Designing a minibinder for Eremothecium AGR378Cp

The target is AGR378Cp from Eremothecium: MAGSEVARRPVQIAEFKTAVRELSQQELAAARQALEARARQLARTSERLARHVQELEQQEGEGGNLALFRTSLRENEVVLGNCRERLEAVGLEEEFRGYAGATAADGRPQKQARAHN

The starting minibinder is: MEELKELEKLVEKLIKMIENNENYENVDSPKGEEFVEILYKIYELIKKIKNKNIKQIFLVLFEIYEDGGFAISRKTFERLLKKLLKEVRKELK

In silico complex, binder last:
């Protein structure tokens, strides 16, 4: 259940940002597409959970599962927020690489792009 | 009673597959196929269950699964399954 060595920790945003700089152009685009797809699916899941929470909140008597679905919704929204944060990081790197191509591409993106493609 | 005992067994197996990280999210793998098969077996059993809380937990999970596969986070998926198991065990007492 709660043992950190039993459960794999999520990659922290700082670690993700560092890894993004190492990706080839193709890998970066693939990461964006995968994160976008996952974000859409998580958002649909949040919508469904929110609907069920709303239905239970409107019912007379306590829904035995209201707390469960509220917790599940909150957890899903944290995961979705993390996913969107990673999307933002990918987008900023894509933008940086566009600027680096216009000024001096000898820095990080040109070297990384050669190593991966 | 028999339905509840079979349900307990199937839910326990799903939880173990998740806890053991058994490649269940890859639906084309043998473990992914087994996971999906168990989900559909539970769906058929749940039709025979009278306990409203048990039915609701699973049907919500199944609805989410059908809409997007494993879109729900692993932590949330485990939480729903573990609560389902707890409610089934409570009913068996």
């Amino acid at each position: 259940m709660a043992g950190s060595e039993v459960a794999r920790r999520p990659v922290q945003i700082a670690e993700f940002k560092t890894a993004v700089r190492e990706l080839s152009q193709q890998e970066l685009a693939a990461a964006r597409q995968a994160l976008e797809a996952r974000a859409r699916q998580l958002a649909r899941t949040s919508e469904r959970l929110a609907r069920h929470v709303q239905e239970l909140e409107q019912q007379e008597g306590e829904g035995g599962n209201l707390a469960l679905f509220r917790t599940s919704l909150r957890e899903n929204e944290v995961v979705l927020g993390n996913c969107r944060e990673r999307l933002e990081a990918v987008g900023l790197e894509e933008e940086f690489r566009g600027y680096a191509g216009a000024t001096a591409a000898d820095g990080r993106p040109q070297k990384q792009a050669r190593a991966h493609n | 009673m028999e339905e509840l005992k079979e349900l307990e067994k199937l839910v326990e197996k799903l939880i173990k597959m998740i806890e053991n990280n058994e490649n269940y999210e890859n639906v084309d793998s043998p473990k992914g196929e087994e996971f999906v098969e168990i989900l559909y077996k539970i769906y058929e059993l749940i039709k025979k269950i009278k306990n409203k809380n048990i039915k609701q937990i699973f049907l919500v999970l199944f609805e989410i699964y059908e809409d997007g596969g494993f879109a729900i986070s692993r932590k949330t998926f485990e939480r729903l399954l573990k609560k389902l198991l707890k409610e089934v065990r409570k009913e068996l007492k």

All structures and binding effects described here come from computation, not from measurement.

What happens when the binder takes Q56M and V60F in helix 3, along with F70Y and S73T in the following loop? The modelled interaction gets much weaker, and the start remains the working design. Binder Q56 hydrogen-bonds to target N65, which methionine cannot do in the same way, and V60 rests against target H52 and F69, where phenylalanine may be too large. The variant has no reliable binding pose, so both explanations are inferences.

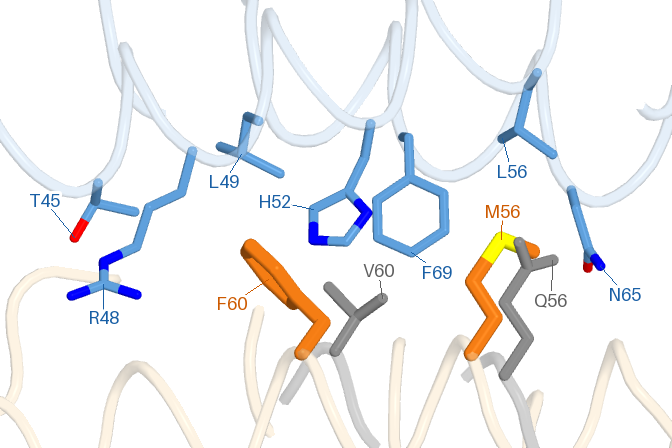
Binder edits V60F and Q56M with target T45, R48, L49, H52, L56, N65 and F69, showing old side chains in gray, new ones in orange and target residues in blue. In every panel, a dashed line is a polar contact in that particular model; only those that persist from model to model count as bonds in the text.

How does the binder fare with E63Y in helix 3 and L80V in helix 4? It is predicted to bind far more weakly. Binder E63 forms a salt bridge with target R48 and a hydrogen bond with target H52, while L80 lies against target L68 and F69. Tyrosine removes the charge and valine shortens the hydrophobic reach, either of which could explain the loss.

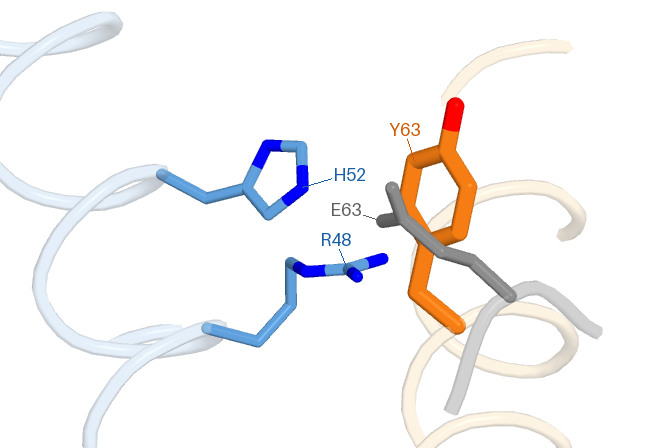
Binder edit E63Y beside target R48 and H52.

What if L80V is paired with E63R? This is computed to be highly unfavorable. Arginine puts a positive charge near target R48, plausibly turning attraction into repulsion. Because this step and the previous one share L80V, however, the shorter side chain could account for both results.

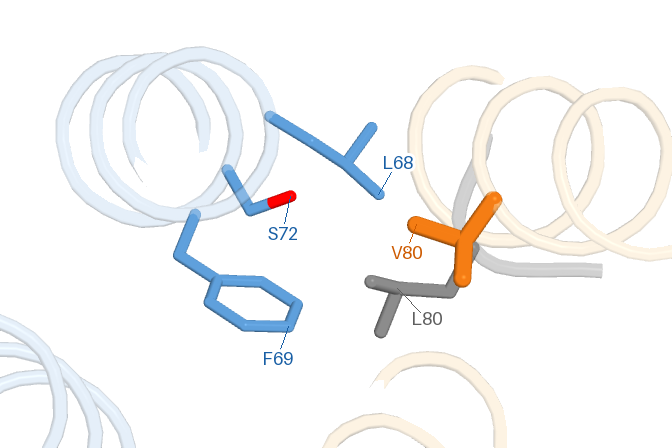
Binder edit L80V beside target L68, F69 and S72.

What do E63D and L80E do together? They bring a large predicted loss. Aspartate keeps the negative charge but is one carbon shorter, so it may struggle to reach target R48 and H52. Glutamate at binder position 80 would face the nonpolar L68 and F69 of the target, where shedding water from a charge is likely to be costly.

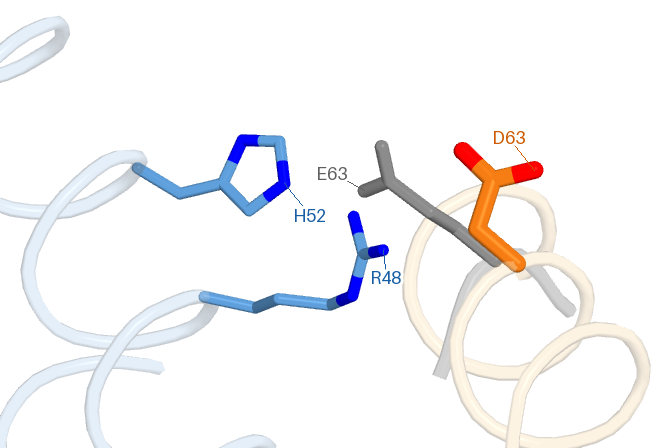
Binder edit E63D, overlaid on the earlier pose, with target R48 and H52.

What is the effect of A71Q in the loop and T76V in helix 4? The modelled interaction gets stronger, and both edits enter the working design. Binder Q71 keeps alanine's contact with target Q41 and adds a hydrogen bond, involving backbone, with target R38. V76 gives up threonine's hydrogen bond to target E75 but still touches target S72 and now meets target N76. The new contacts appear to outweigh both that bond and a lost contact between binder I72 and target T45, though neither edit is tested alone.

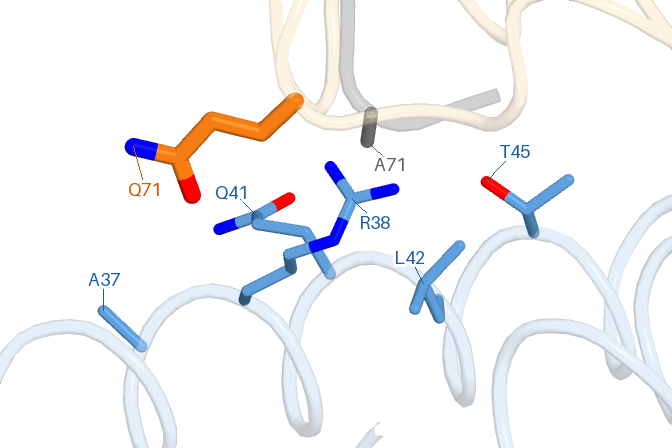
Binder edit A71Q among target A37, R38, Q41, L42 and T45.

How does the working design respond to I64V in helix 3 and D67N in the loop? The pair is expected to reduce affinity sharply and is dropped. Binder I64 sits against target T45 and L49, and D67 pairs with the charge of target R48. Removing a methyl group may loosen the first contact, while a neutral amide cannot keep the salt bridge.

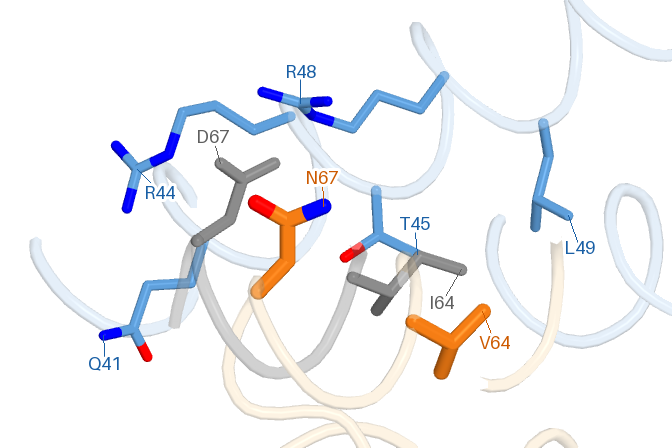
Binder edits D67N and I64V with target Q41, R44, T45, R48 and L49.

What follows from G68E in the loop and R79H in helix 4? The predicted loss is large, so neither is kept. Binder G68 only grazes target Q41, whereas E68 contacts it and hydrogen-bonds to target T45. But H79 retains only target L68, losing arginine's contact with target T71 and its salt bridge to target E75. Binder Q71 also lets go of target R38 and Q41, and V76 of target S72. New hydrogen bonds in one spot apparently cannot repay such widespread losses.

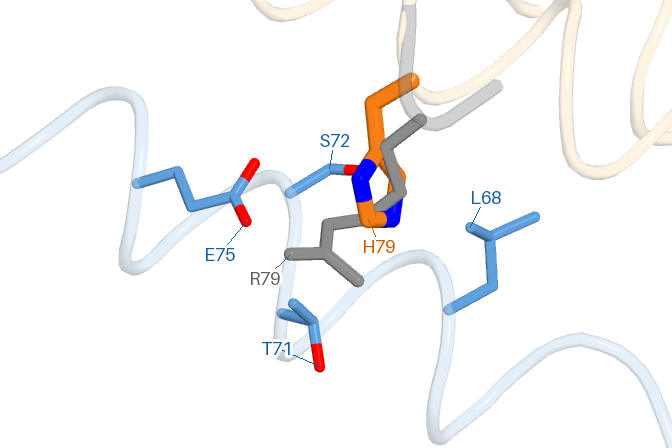
Binder edit R79H near target L68, T71, S72 and E75.

Where do Q56V in helix 3 and K75L in helix 4 lead? The variant is predicted to bind much more weakly. Binder K75 hardly reaches target E75 at this stage, while Q56 hydrogen-bonds to target N65 and leans on target F69. Losing the glutamine therefore seems the likelier cause, since valine is both shorter and nonpolar.

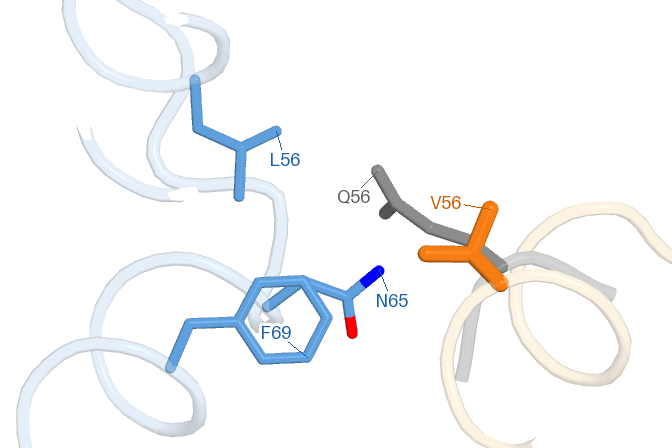
Binder edit Q56V beside target L56, N65 and F69.

What comes of combining N53T, F70E, S73W and K83M? The set is computed to be strongly unfavorable. In the binder's helices, N53 makes a backbone hydrogen bond with target N65 and K83 touches target L68. In the loop, F70 has no lasting partner and S73 meets target V79. Tryptophan may overfill the serine's place, but with no dependable model of the complex the cause stays open.

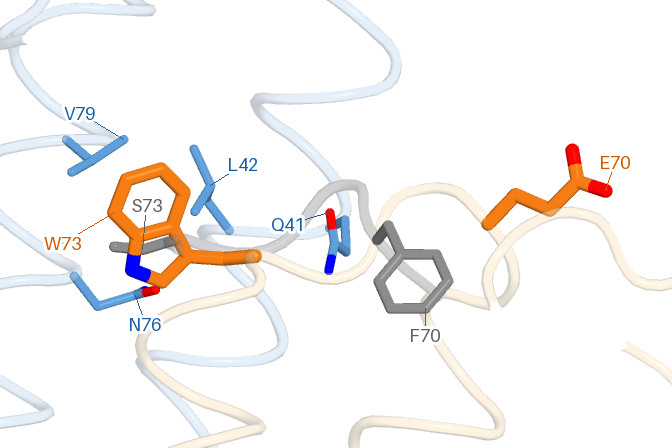
Binder edits S73W and F70E with target Q41, L42, N76 and V79.

How do G68P and R79I affect the binder? They are expected to enhance affinity, and the working design takes both. P68 turns a glancing contact with target Q41 into a backbone hydrogen bond. Binder F70 settles against target R44 and R48, and the backbones of binder Q71 and target Q41 bond, perhaps because proline restricts the loop to a suitable shape. I79 keeps only packing against target E75, without the salt bridge. The bridge from binder D67 to target R48 and the bond from binder Q71 to target R38 also go, so these polar links appear replaceable.

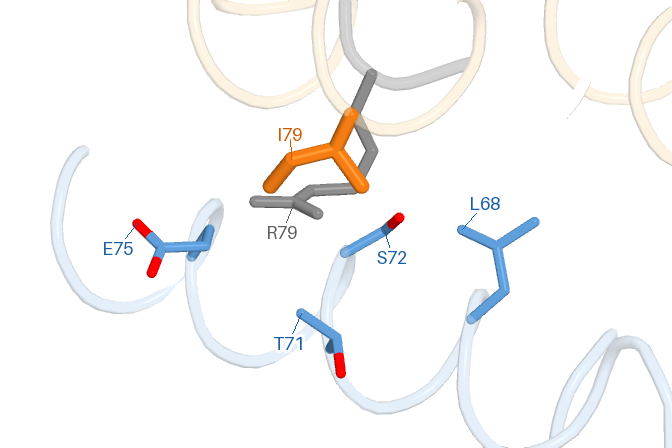
Binder edit R79I near target L68, T71, S72 and E75.

What happens with N53L and E63F, both in helix 3? The modelled interaction becomes far weaker. The bond between binder N53 and target N65 involves backbone and might survive a new side chain. Phenylalanine, though, cannot reproduce the salt bridge from E63 to target R48 or its hydrogen bond to target H52, making it the more natural suspect.

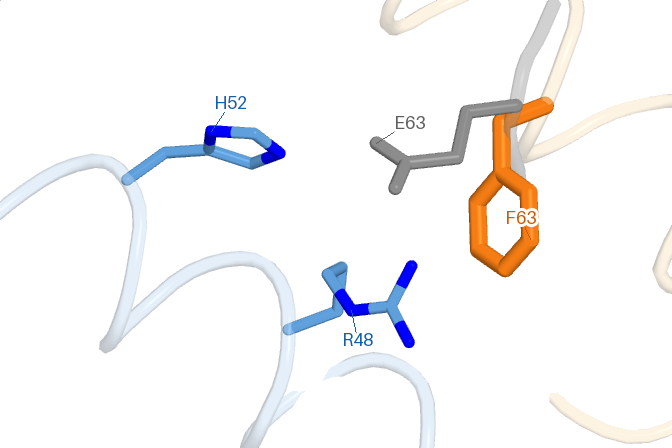
Binder edit E63F, overlaid on the earlier pose, with target R48 and H52.

What about the loop edits F70Y and S73R? They give a steep predicted loss. Binder F70 now nestles against target R44, T45 and R48, where an added hydroxyl may not fit. Arginine replaces a small serine next to target V79 with a long, charged chain that may crowd the site.

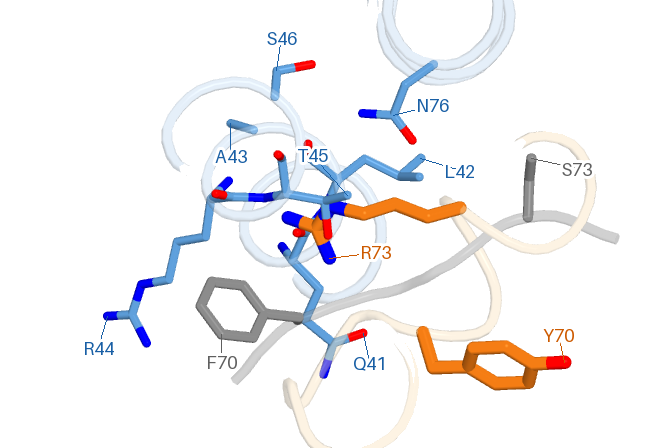
Binder edits S73R and F70Y, overlaid on the earlier pose, with target Q41 through S46 and N76.

How do E19Y in helix 1 and I79N in helix 4 turn out? They are expected to reduce affinity greatly. Binder E19 only brushes target R8, and tyrosine finds no stable partner. N79 nearly loses isoleucine's contact with target E75. The loop shifts too: binder F70 leaves target R44 and R48, and P68 moves its hydrogen bond from target Q41 to R44. Binder D67 regains its bridge to target R48, seemingly too little to offset the lost packing.

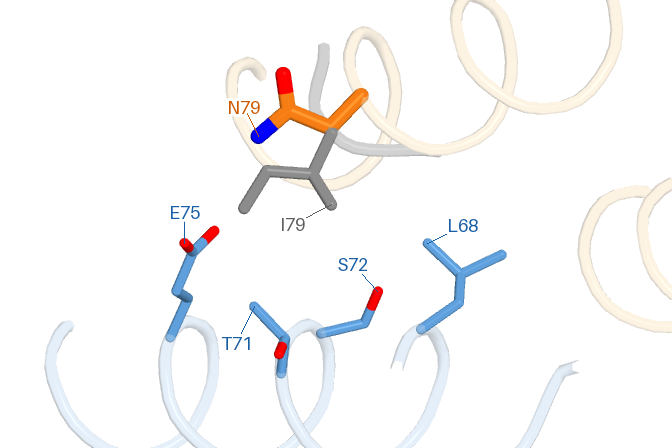
Binder edit I79N near target L68, T71, S72 and E75.

What results from N21K, N53K, I57K and L80H? Binding is predicted to be much weaker. Binder N21, in an earlier loop, has no consistent contact, and N53 bonds with target N65. I57 in helix 3 and L80 in helix 4 both cover target L68, and also reach target N65 and F69 respectively. A charged lysine and a polar histidine probably suit this largely hydrophobic patch poorly.

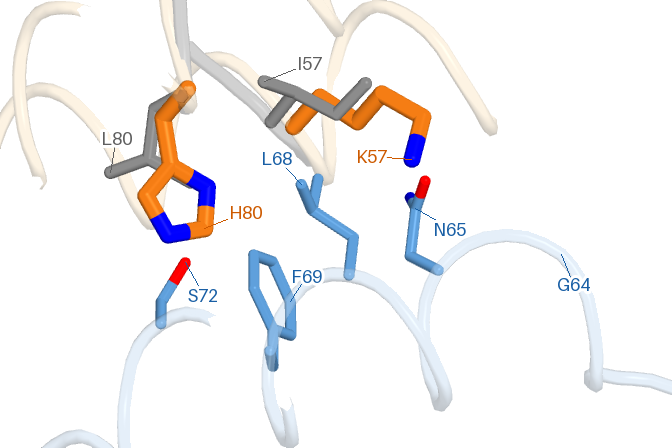
Binder edits L80H and I57K, overlaid on the earlier pose, with target G64, N65, L68, F69 and S72.

What does N21V do alongside Q56N? The pair is computed to be very unfavorable. With binder N21 making no regular contact, suspicion falls on position 56. Asparagine keeps glutamine's amide on a shorter stem, which may leave target N65 and F69 out of reach. An effect of valine on the binder's own fold cannot be excluded.

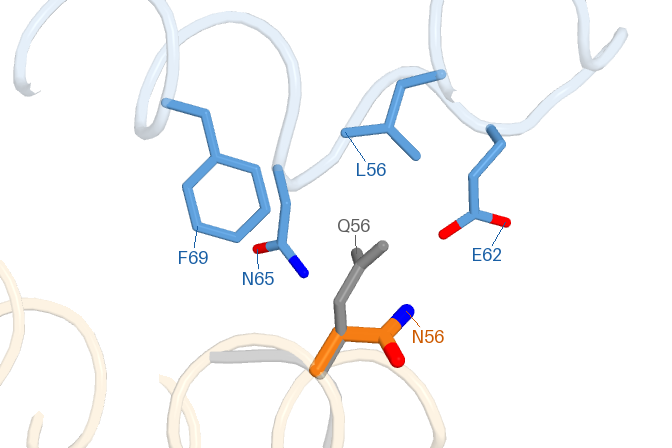
Binder edit Q56N, overlaid on the earlier pose, with target L56, E62, N65 and F69.

How does the binder respond to the loop edits N26I, G69H and Q71L, plus K83G in helix 4? It is predicted to bind more tightly, and all four are carried forward. H69 rests on target R44, which glycine scarcely reached. L71 keeps glutamine's packing with target Q41 and L42 and the backbone hydrogen bond with target T45, and gains contact with target R38 while losing the backbone bond to target Q41. G83 largely releases target L68, I79 picks up target T71, and position 26 still has no steady partner. Broader loop packing is a plausible reason, although no edit is isolated.

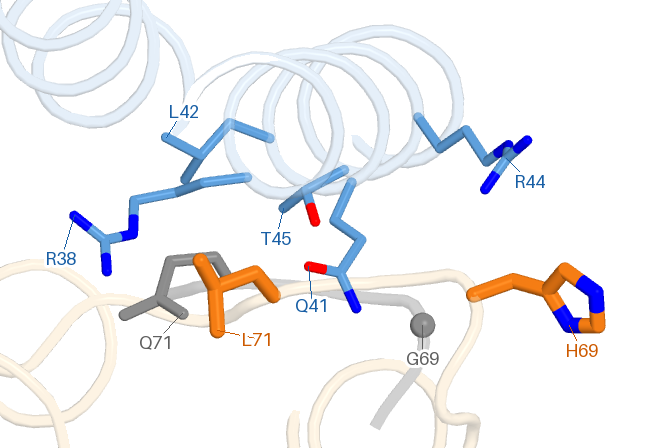
Binder edits Q71L and G69H with target R38, Q41, L42, R44 and T45.

What is the outcome of Q56N, I57W, V60Y and L71V? The modelled interaction weakens greatly, leaving the working design unchanged. Large rings at binder positions 57 and 60 may crowd target H52, N65, L68 and F69. The other edits shorten side chains, putting at risk the bond to target N65 and the loop's packing against target R38, Q41 and L42.

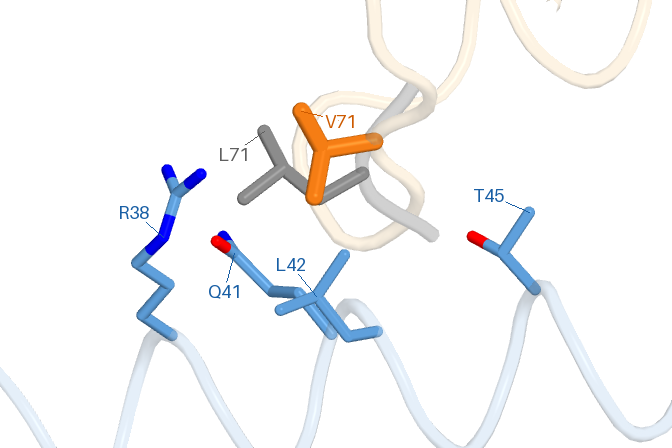
Binder edit L71V beside target R38, Q41, L42 and T45.

What happens under V60R, E63F, F70L and L80E? There is a large predicted loss, and the set is discarded. Charges replace binder V60 and L80, both of which touch target F69. Target R48 also loses its charge partner, binder E63, and the ring of binder F70. Any of these changes could contribute, and no trustworthy pose emerges to separate them.

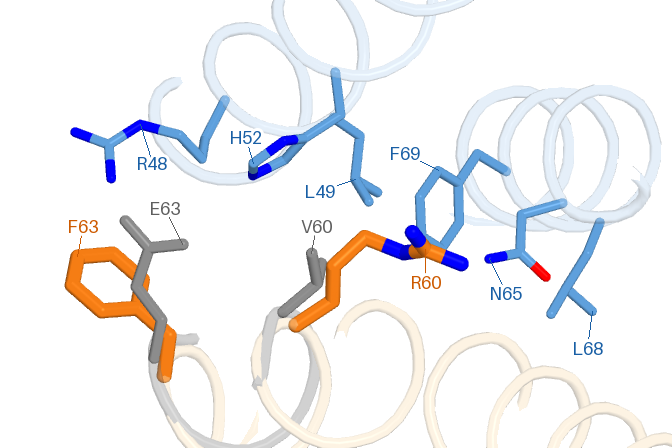
Binder edits E63F and V60R, overlaid on the earlier pose, with target R48, L49, H52, N65, L68 and F69.

The best design overall carries N26I, G68P, G69H, A71L, T76V, R79I and K83G, and is predicted to bind far more tightly than the start, with a confidently modelled interface. Its sequence is: MEELKELEKLVEKLIKMIENNENYEIVDSPKGEEFVEILYKIYELIKKIKNKNIKQIFLVLFEIYEDPHFLISRKVFEILLKGLLKEVRKELK

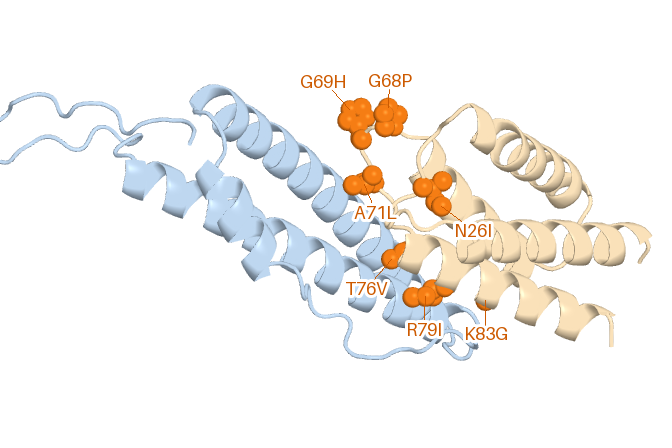
The whole final complex, with the target pale blue, the binder pale orange and side chains that differ from the start as orange spheres.

For this target, the predictions favor a binder whose helices present aliphatic side chains of moderate size: I57, V60 and L80 over target L68 and F69, and I64 against target T45 and L49. Beside them, they favor full-length polar partners, Q56 for target N65 and the acidic E63 for target R48. The final model also has salt bridges from binder E25 to target R38 and from binder K75 to target E5.

The predicted gains center on the loop and helix 4. They favor rigid P68, rings at H69 and F70, and hydrophobic L71 along target R38 to R48, a small S73 by target V79, and branched nonpolar V76 and I79 against target T71, E75 and N76. They argue against charges or large rings on the hydrophobic patch, shortening or replacing Q56 and E63, and histidine or asparagine at binder position 79. Since every step combines edits, these preferences are better supported as a set than one by one.